# Designing a minibinder for ER membrane protein complex subunit 2

The target is ER membrane protein complex subunit 2 from Mortierellaceae.

Target sequence: MGLPSEAISALVKYLDINYTDFEGWLQLADLYLDELTYAQAAFCMEEVLMLQPQNHIFHLKYAEILYTQDNFQLALKQFCRVVELCRDHVRGLYGIKMCASRLLKAAPSKDAAAATSHEDLEAMDLLATERLIALYGAPGAAAESSKVAATKWIEIQ

Starting binder: SDPVLEAMLEEVEELGTPEAVGRFRMYVSRFNELDPDDPMDREEQEMVFAKAERLLAAVRAAN

Computed backbone of the complex, before any changes:
Amino acid sequence: MGLPSEAISALVKYLDINYTDFEGWLQLADLYLDELTYAQAAFCMEEVLMLQPQNHIFHLKYAEILYTQDNFQLALKQFCRVVELCRDHVRGLYGIKMCASRLLKAAPSKDAAAATSHEDLEAMDLLATERLIALYGAPGAAAESSKVAATKWIEIQ
Amino acid sequence: SDPVLEAMLEEVEELGTPEAVGRFRMYVSRFNELDPDDPMDREEQEMVFAKAERLLAAVRAAN
Repeated sequence: MGLPSEAISALVKYLDINYTDFEGWLQLADLYLDELTYAQAAFCMEEVLMLQPQNHIFHLKYAEILYTQDNFQLALKQFCRVVELCRDHVRGLYGIKMCASRLLKAAPSKDAAAATSHEDLEAMDLLATERLIALYGAPGAAAESSKVAATKWIEIQ
Repeated sequence: SDPVLEAMLEEVEELGTPEAVGRFRMYVSRFNELDPDDPMDREEQEMVFAKAERLLAAVRAAN
């Protein structure tokens, strides 16, 4: 009746040997997320990223876990990486805006060397807003009325 | 190419299991793929270095 569950324990032992199996690390991350143990899930995603560093989907999953931990500075960096790897990634762009909003409202970070300045946070937010508006204004992207509504929503974020 | 990471690798090669050595070499490889003059890559290098330090600490504790 102990923690972690039998599935977590077995998979940890498997991955001690089969550390290059990134799908195994993804499964372990999901098991930790089901247990709300976000630090352990983040560790698993870091191992996934060592093996698959060019996959924006895994950077996105890692960013979302970091955001849930209130680690907005590192989450912001990971959402930026998503957009760098996949230029028009809507969730990545929205993630940048969410992190920038939380960091602009938060008390100063203890890690001042890693902190993103207010000016840089506002610039990132503006760039993400401009990219999102451009996506909704692209030919064939959405109906004209939908473009107006989406643009207004993005601008108030 | 980072002399601190190379020294850490030598210690892991002496003390670690084959699996620990393989994981550490993977971290060194990733670190070396990243461009230290690119701010985004520099941030990832710092994360990779921290994972390497943690792995070395675990190897030391097992010995």

All structures and binding changes here are computed predictions, not measurements.

## Trial 1

Problem: The baseline is the best design so far, initially the starting binder. Is its R23L, K51R variant predicted to be affinity-enhancing, affinity-reducing or neutral?

Solution: Strongly affinity-reducing, in the prediction. In the binder, R23 on helix 2 rests against target Y19, and K51 on helix 3 forms salt bridges with target E46 and E47. The variant has no reliable pose, and either change could be responsible. The baseline stays.

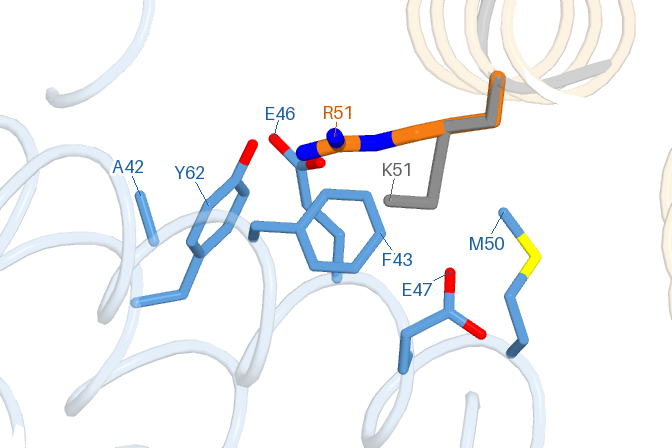
K51R overlaid on the earlier pose near target E46, E47 and M50, with the old side chain gray, the new one orange and target residues blue. The close-ups each come from a single predicted structure, whose polar contacts are dashed; the text counts only contacts that most of the models share.

## Trial 2

Problem: Is the R23K variant a stronger or weaker predicted binder than the baseline?

Solution: Weaker. Lysine keeps the positive charge, yet the model cannot place the binder confidently. Arginine's flat guanidinium group may suit the ring of target Y19 better than a compact amine does. R23 stays.

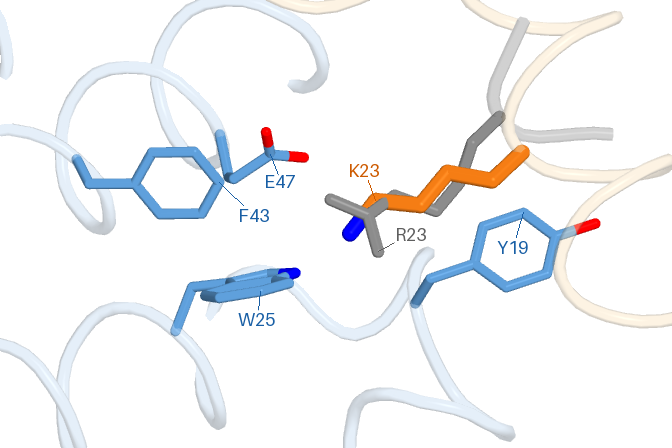
R23K near target Y19, W25 and E47.

## Trial 3

Problem: Are P39A and M47N together likely to harm binding?

Solution: No, they are likely beneficial. On helix 3, A39 packs against target A114, where proline had no steady contact. N47 gives up methionine's packing on target M50 and only grazes target E46, Y62 and L74.

The pose shifts: binder R23 reaches target W25, M40 moves from target R81 to K77, and D41 forms a salt bridge with that lysine. Some packing by binder R30 and E43 is lost. Neither change can be credited alone, and both enter the baseline.

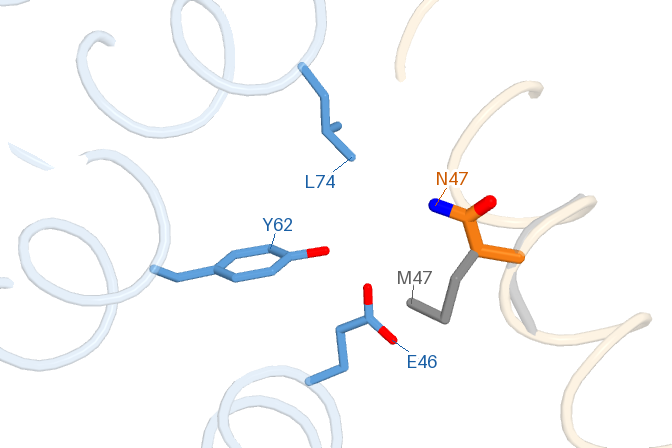
M47N near target E46, Y62 and L74, with the old binder overlaid on the new pose.

## Trial 4

Problem: After E19Q, is the binder expected to bind more or less avidly?

Solution: Much less avidly, it seems. Binder E19, on helix 2, packs against target I17, while the glutamine variant has no dependable pose. The two side chains are similar in size, so charge may matter, though that contact does not explain why. E19 stays.

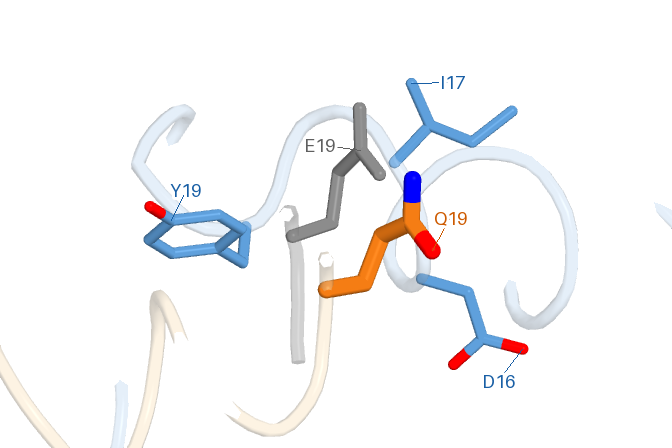
E19Q near target D16, I17 and Y19.

## Trial 5

Problem: Should L15K be considered a predicted gain-of-binding variant?

Solution: No, predicted binding is about unchanged. Neither leucine nor lysine at this helix 1 position touches the target steadily, which probably explains the tolerance. The baseline keeps L15.

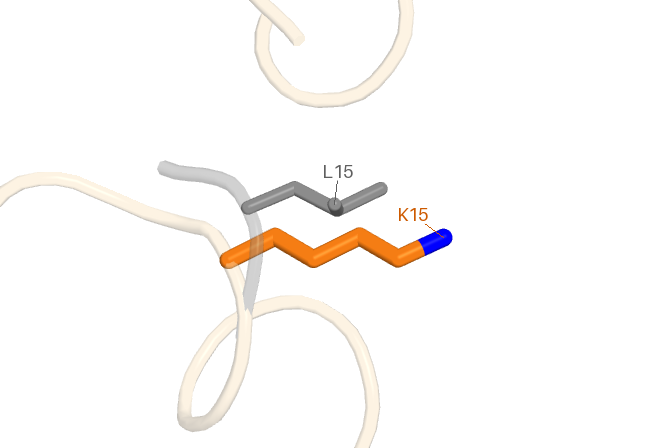
L15K, with no target residue close enough to draw.

## Trial 6

Problem: How would you classify the predicted effect of E19D with R23L on affinity?

Solution: Strongly affinity-reducing. Binder R23 now forms salt bridges with target D16 and E47 and packs against target Y19 and W25. Leucine cannot form those bridges, and the shorter aspartate may fall short of target I17. No credible pose emerges, and both changes are dropped.

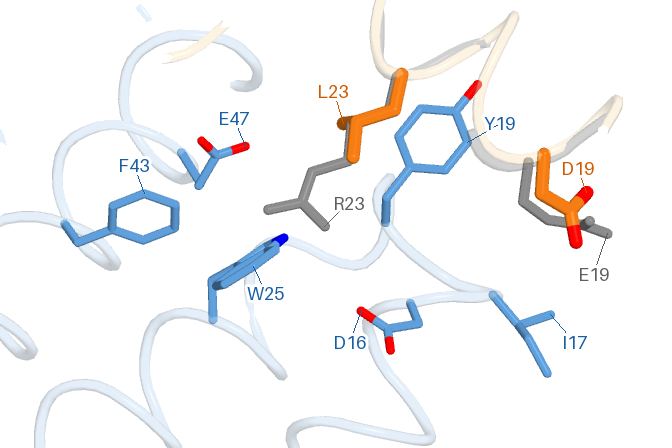
E19D and R23L overlaid on the earlier pose near target D16, I17, Y19 and E47.

## Trial 7

Problem: Do K51E and R54E make a stronger or weaker predicted binder than the baseline?

Solution: Far weaker. Both binder residues pack against target F43, and K51 also hydrogen-bonds to its backbone and pairs with target E46 and E47. Two new negative charges near these acids plausibly repel them. The pose becomes uncertain, and neither change is kept.

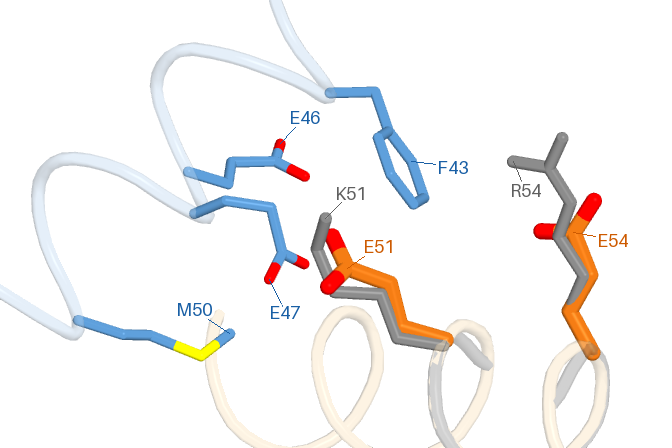
K51E and R54E overlaid on the earlier pose near target F43, E46 and E47.

## Trial 8

Problem: Is E19P with N47H likely to harm binding?

Solution: Yes, it is likely harmful. P19 still touches target I17, and H47 packs against target E46. However, the pose shifts and regains some starting contacts, while binder R23 loses target D16 and W25, and binder D41 loses target K77. Those losses may outweigh the gains. The baseline stands.

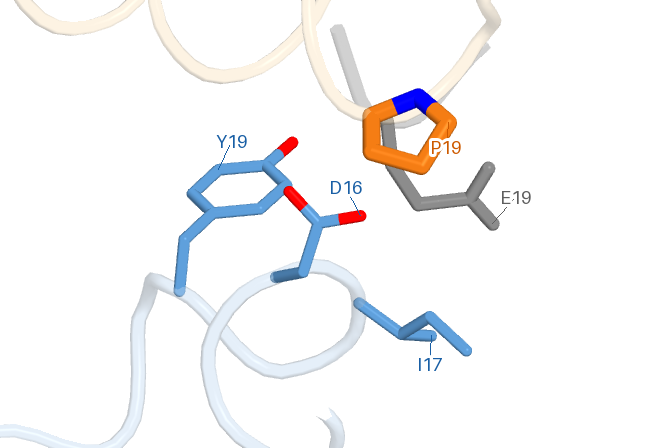
E19P near target D16, I17 and Y19.

## Trial 9

Problem: With M40L and K51L, is the binder expected to hold the target more or less avidly?

Solution: Much less avidly, it appears, and its placement is unresolved. Binder M40 had packed against target K77. Leucine at 51 could supply packing but neither of lysine's salt bridges, a plausible cause, although M40L may contribute. Both changes are discarded.

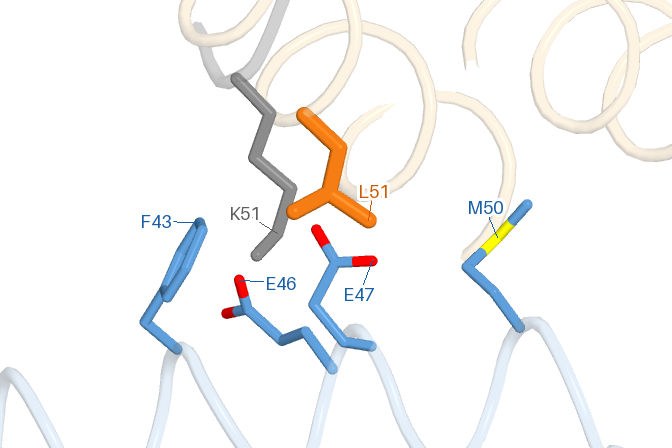
K51L near target F43, E46, E47 and M50.

## Trial 10

Problem: Does E43R count as a predicted gain of binding?

Solution: No, it is a large predicted loss. Binder E43, on helix 3, only brushes target N71, Q73 and L74, yet arginine leaves no trustworthy pose. Those light contacts explain little, though the reversed charge may be unwelcome near target K77. E43 stays.

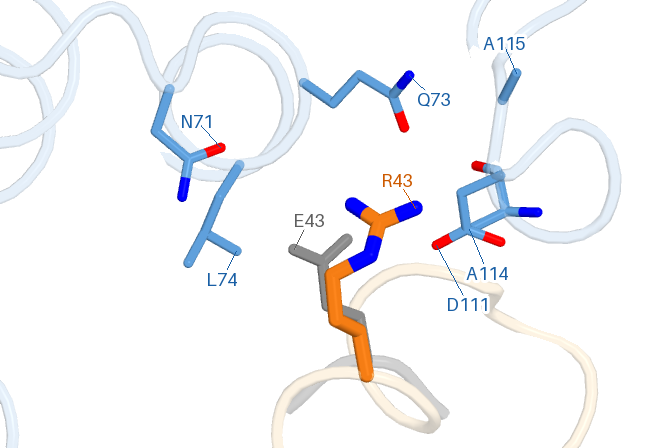
E43R overlaid on the earlier pose near target N71, Q73 and L74.

## Trial 11

Problem: Is M40Y predicted to enhance affinity, reduce it or leave it alone?

Solution: It is predicted to reduce affinity sharply. Flexible methionine lies against target K77, whereas the tyrosine variant finds no convincing pose. A bulky, rigid ring may not fit here, and the baseline is unchanged.

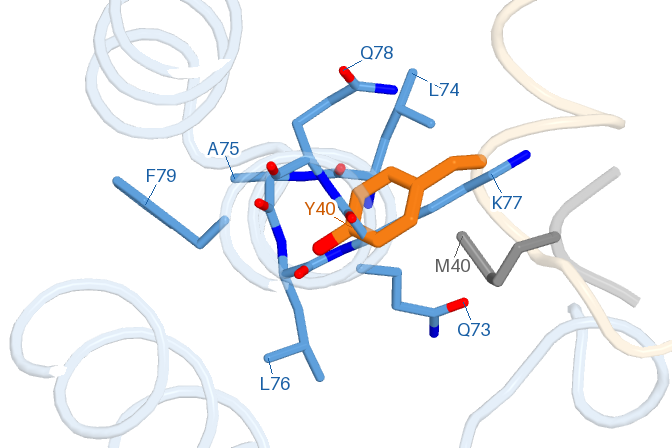
M40Y overlaid on the earlier pose near target Q73, L74 and K77.

## Trial 12

Problem: Is the R54Y variant predicted to bind more strongly or more weakly than the baseline?

Solution: More strongly. Arginine at this helix 3 position packs against target F43, while tyrosine makes no steady target contact. The contacts therefore do not explain the gain. R54Y joins the baseline.

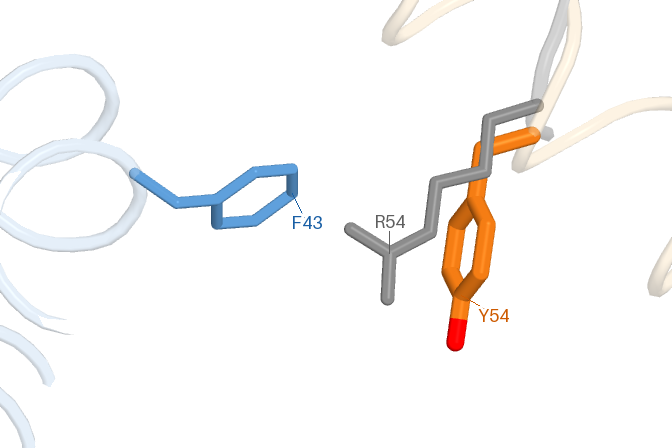
R54Y near target F43.

## Trial 13

Problem: Would you expect G22I to be harmful to binding?

Solution: Yes, it is likely very harmful. Binder G22, on helix 2, just touches target Y19, and with isoleucine no reliable pose is found. Glycine has no side chain, so it may be leaving room that the target's ring needs. G22 stays.

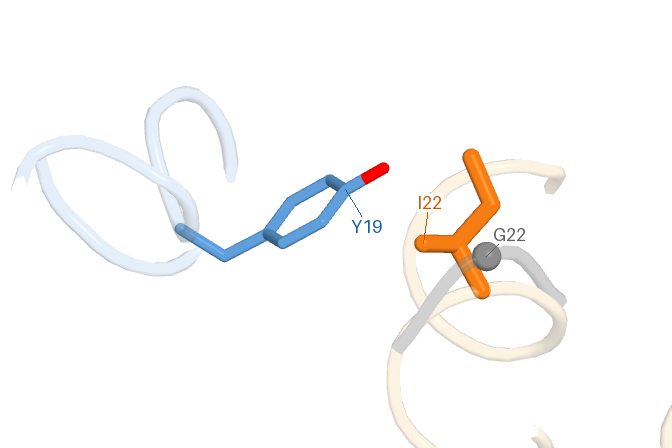
G22I near target Y19.

## Trial 14

Problem: After G22E, does the modelled binder bind more or less avidly?

Solution: Less avidly, it seems. Glutamate still only grazes target Y19, and binder E19 loses its packing on target I17. This flexible side chain may fit more easily than isoleucine while still disturbing its surroundings. The change is dropped.

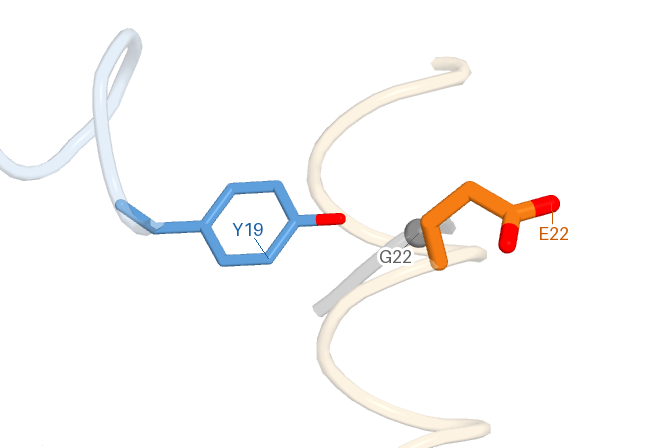
G22E near target Y19.

## Trial 15

Problem: Should V48F be considered a gain-of-binding variant in the model?

Solution: No, predicted binding falls steeply. On helix 3, phenylalanine packs against target M50, which valine hardly reaches. Binder M26 and A39 also gain contacts, with target Y19 and A115 respectively. But binder R23 loses its salt bridge to target E47, and K51 loses its packing on target M50. The ring apparently disrupts more valuable interactions than it adds, and V48 stays.

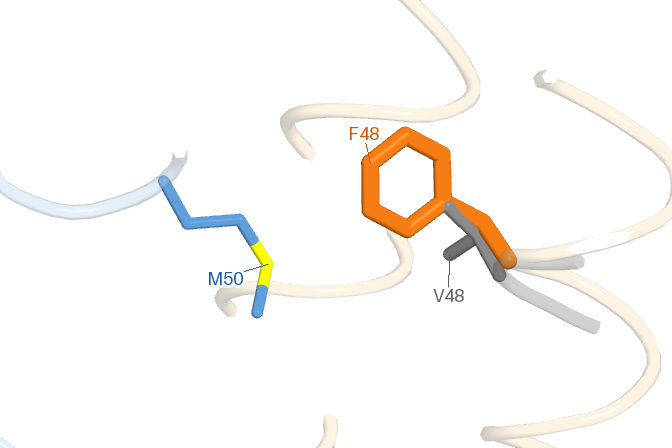
V48F near target M50.

## Trial 16

Problem: Is G22Y affinity-enhancing, affinity-reducing or neutral in the prediction?

Solution: Strongly affinity-reducing, as modelled. Glycine's light contact with target Y19 gives way to an uncertain pose. Two tyrosines can stack, but this result again suggests too little room. The baseline keeps glycine.

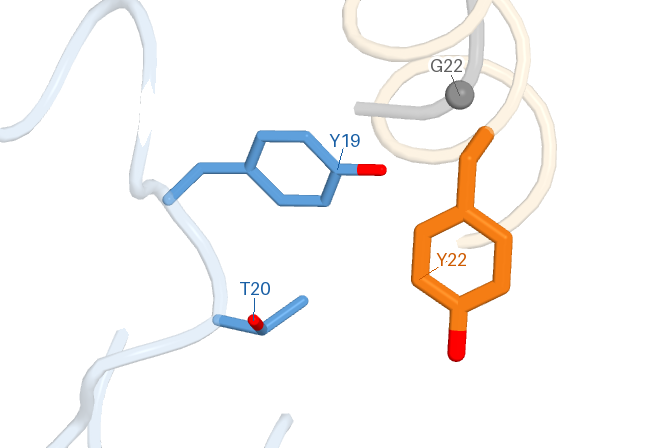
G22Y near target Y19 and T20.

## Trial 17

Problem: Is the G22I, M40L variant a stronger or weaker predicted binder than the baseline?

Solution: Far weaker, with no settled pose. Binder G22 had bordered target Y19, and M40 had packed against target L76 and K77. G22I alone already causes a large predicted loss, so this says little about leucine at 40. Neither change is kept.

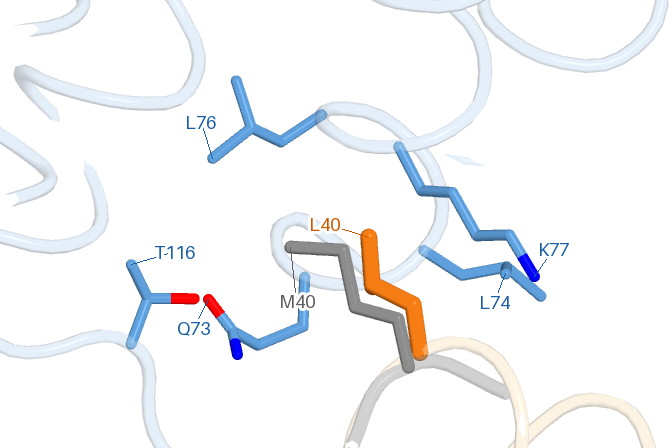
M40L overlaid on the earlier pose near target L76 and K77.

## Trial 18

Problem: Is Y27K likely to hurt binding?

Solution: Yes, likely by a large margin. Binder Y27, on helix 2, hydrogen-bonds to target E47 and packs against both it and target M50. Lysine could pair with the acid, but no confident placement results, suggesting that the ring's packing matters. Y27 stays.

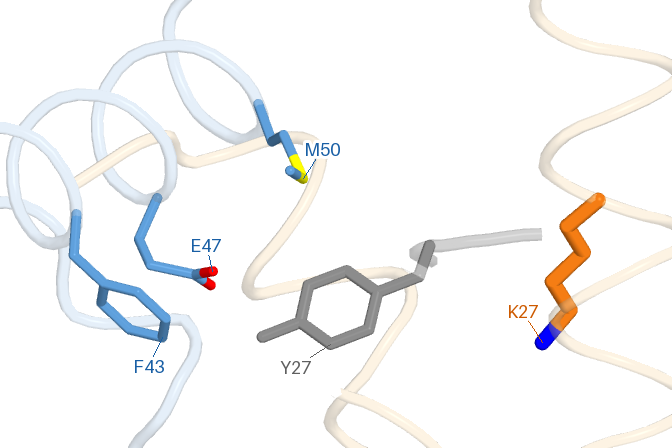
Y27K overlaid on the earlier pose near target F43, E47 and M50.

## Trial 19

Problem: After F31Y and M40A, is the binder expected to bind more or less avidly?

Solution: More avidly, it seems. Position 31, on helix 2, has no steady target contact before or after. A40 packs against target Q73, L74 and K77, where methionine met L76 and K77. Binder D38 gains a salt bridge to target K77 as E44 loses one, and A39 gains a backbone hydrogen bond with target A114. Small alanine may allow a closer approach, though its effect cannot be separated from that of F31Y. Both changes are kept.

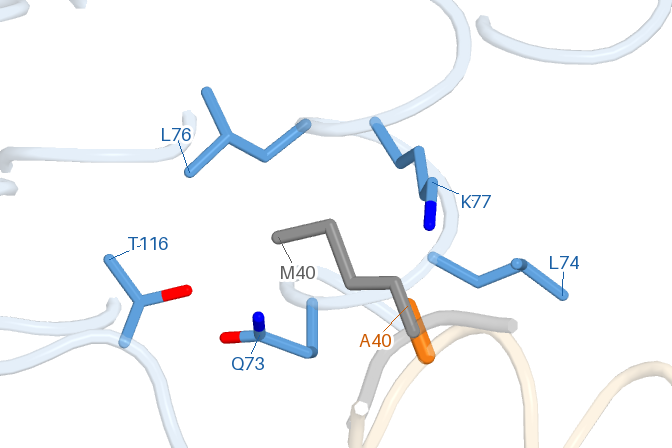
M40A near target Q73, L74 and K77.

## What this target wants from a binder

The best design carries F31Y, P39A, M40A, M47N and R54Y. It has a confidently modelled interface and is predicted to bind far better than the start.

Final binder: SDPVLEAMLEEVEELGTPEAVGRFRMYVSRYNELDPDDAADREEQENVFAKAEYLLAAVRAAN

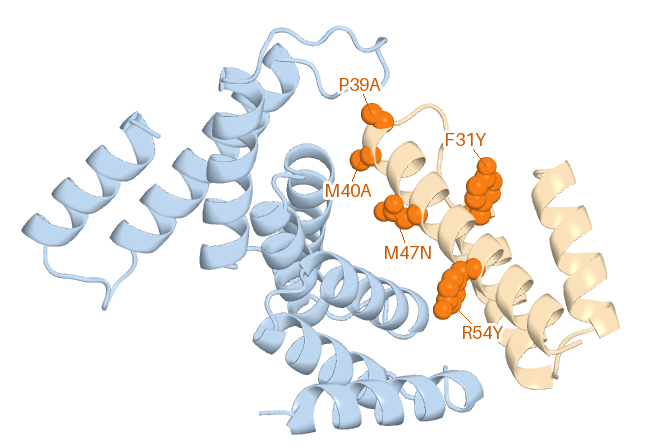
The final complex, with the target pale blue, the binder pale orange and side chains that differ from the start as orange spheres.

On binder helix 2, the predictions favor glutamate at 19 against target I17 and Y19, glycine at 22, arginine at 23 between target D16 and E47, and tyrosine at 27 against target E47 and M50. Binder M26 and R30 add packing on that methionine.

On helix 3, they favor lysine at 51 facing target E46 and E47, although it was never changed alone. Alanines at 39 and 40 fit against target A114 and the Q73 to K77 stretch. Acidic binder D38 and D41 pair with target K77, and E43 hydrogen-bonds to target N71.

The predictions argue against side chains at 22, aromatic bulk at 40 or 48, and charge reversal at 43. Even conservative swaps at 19 and 23 are disfavored, so similar chemistry is no guarantee of similar predicted binding.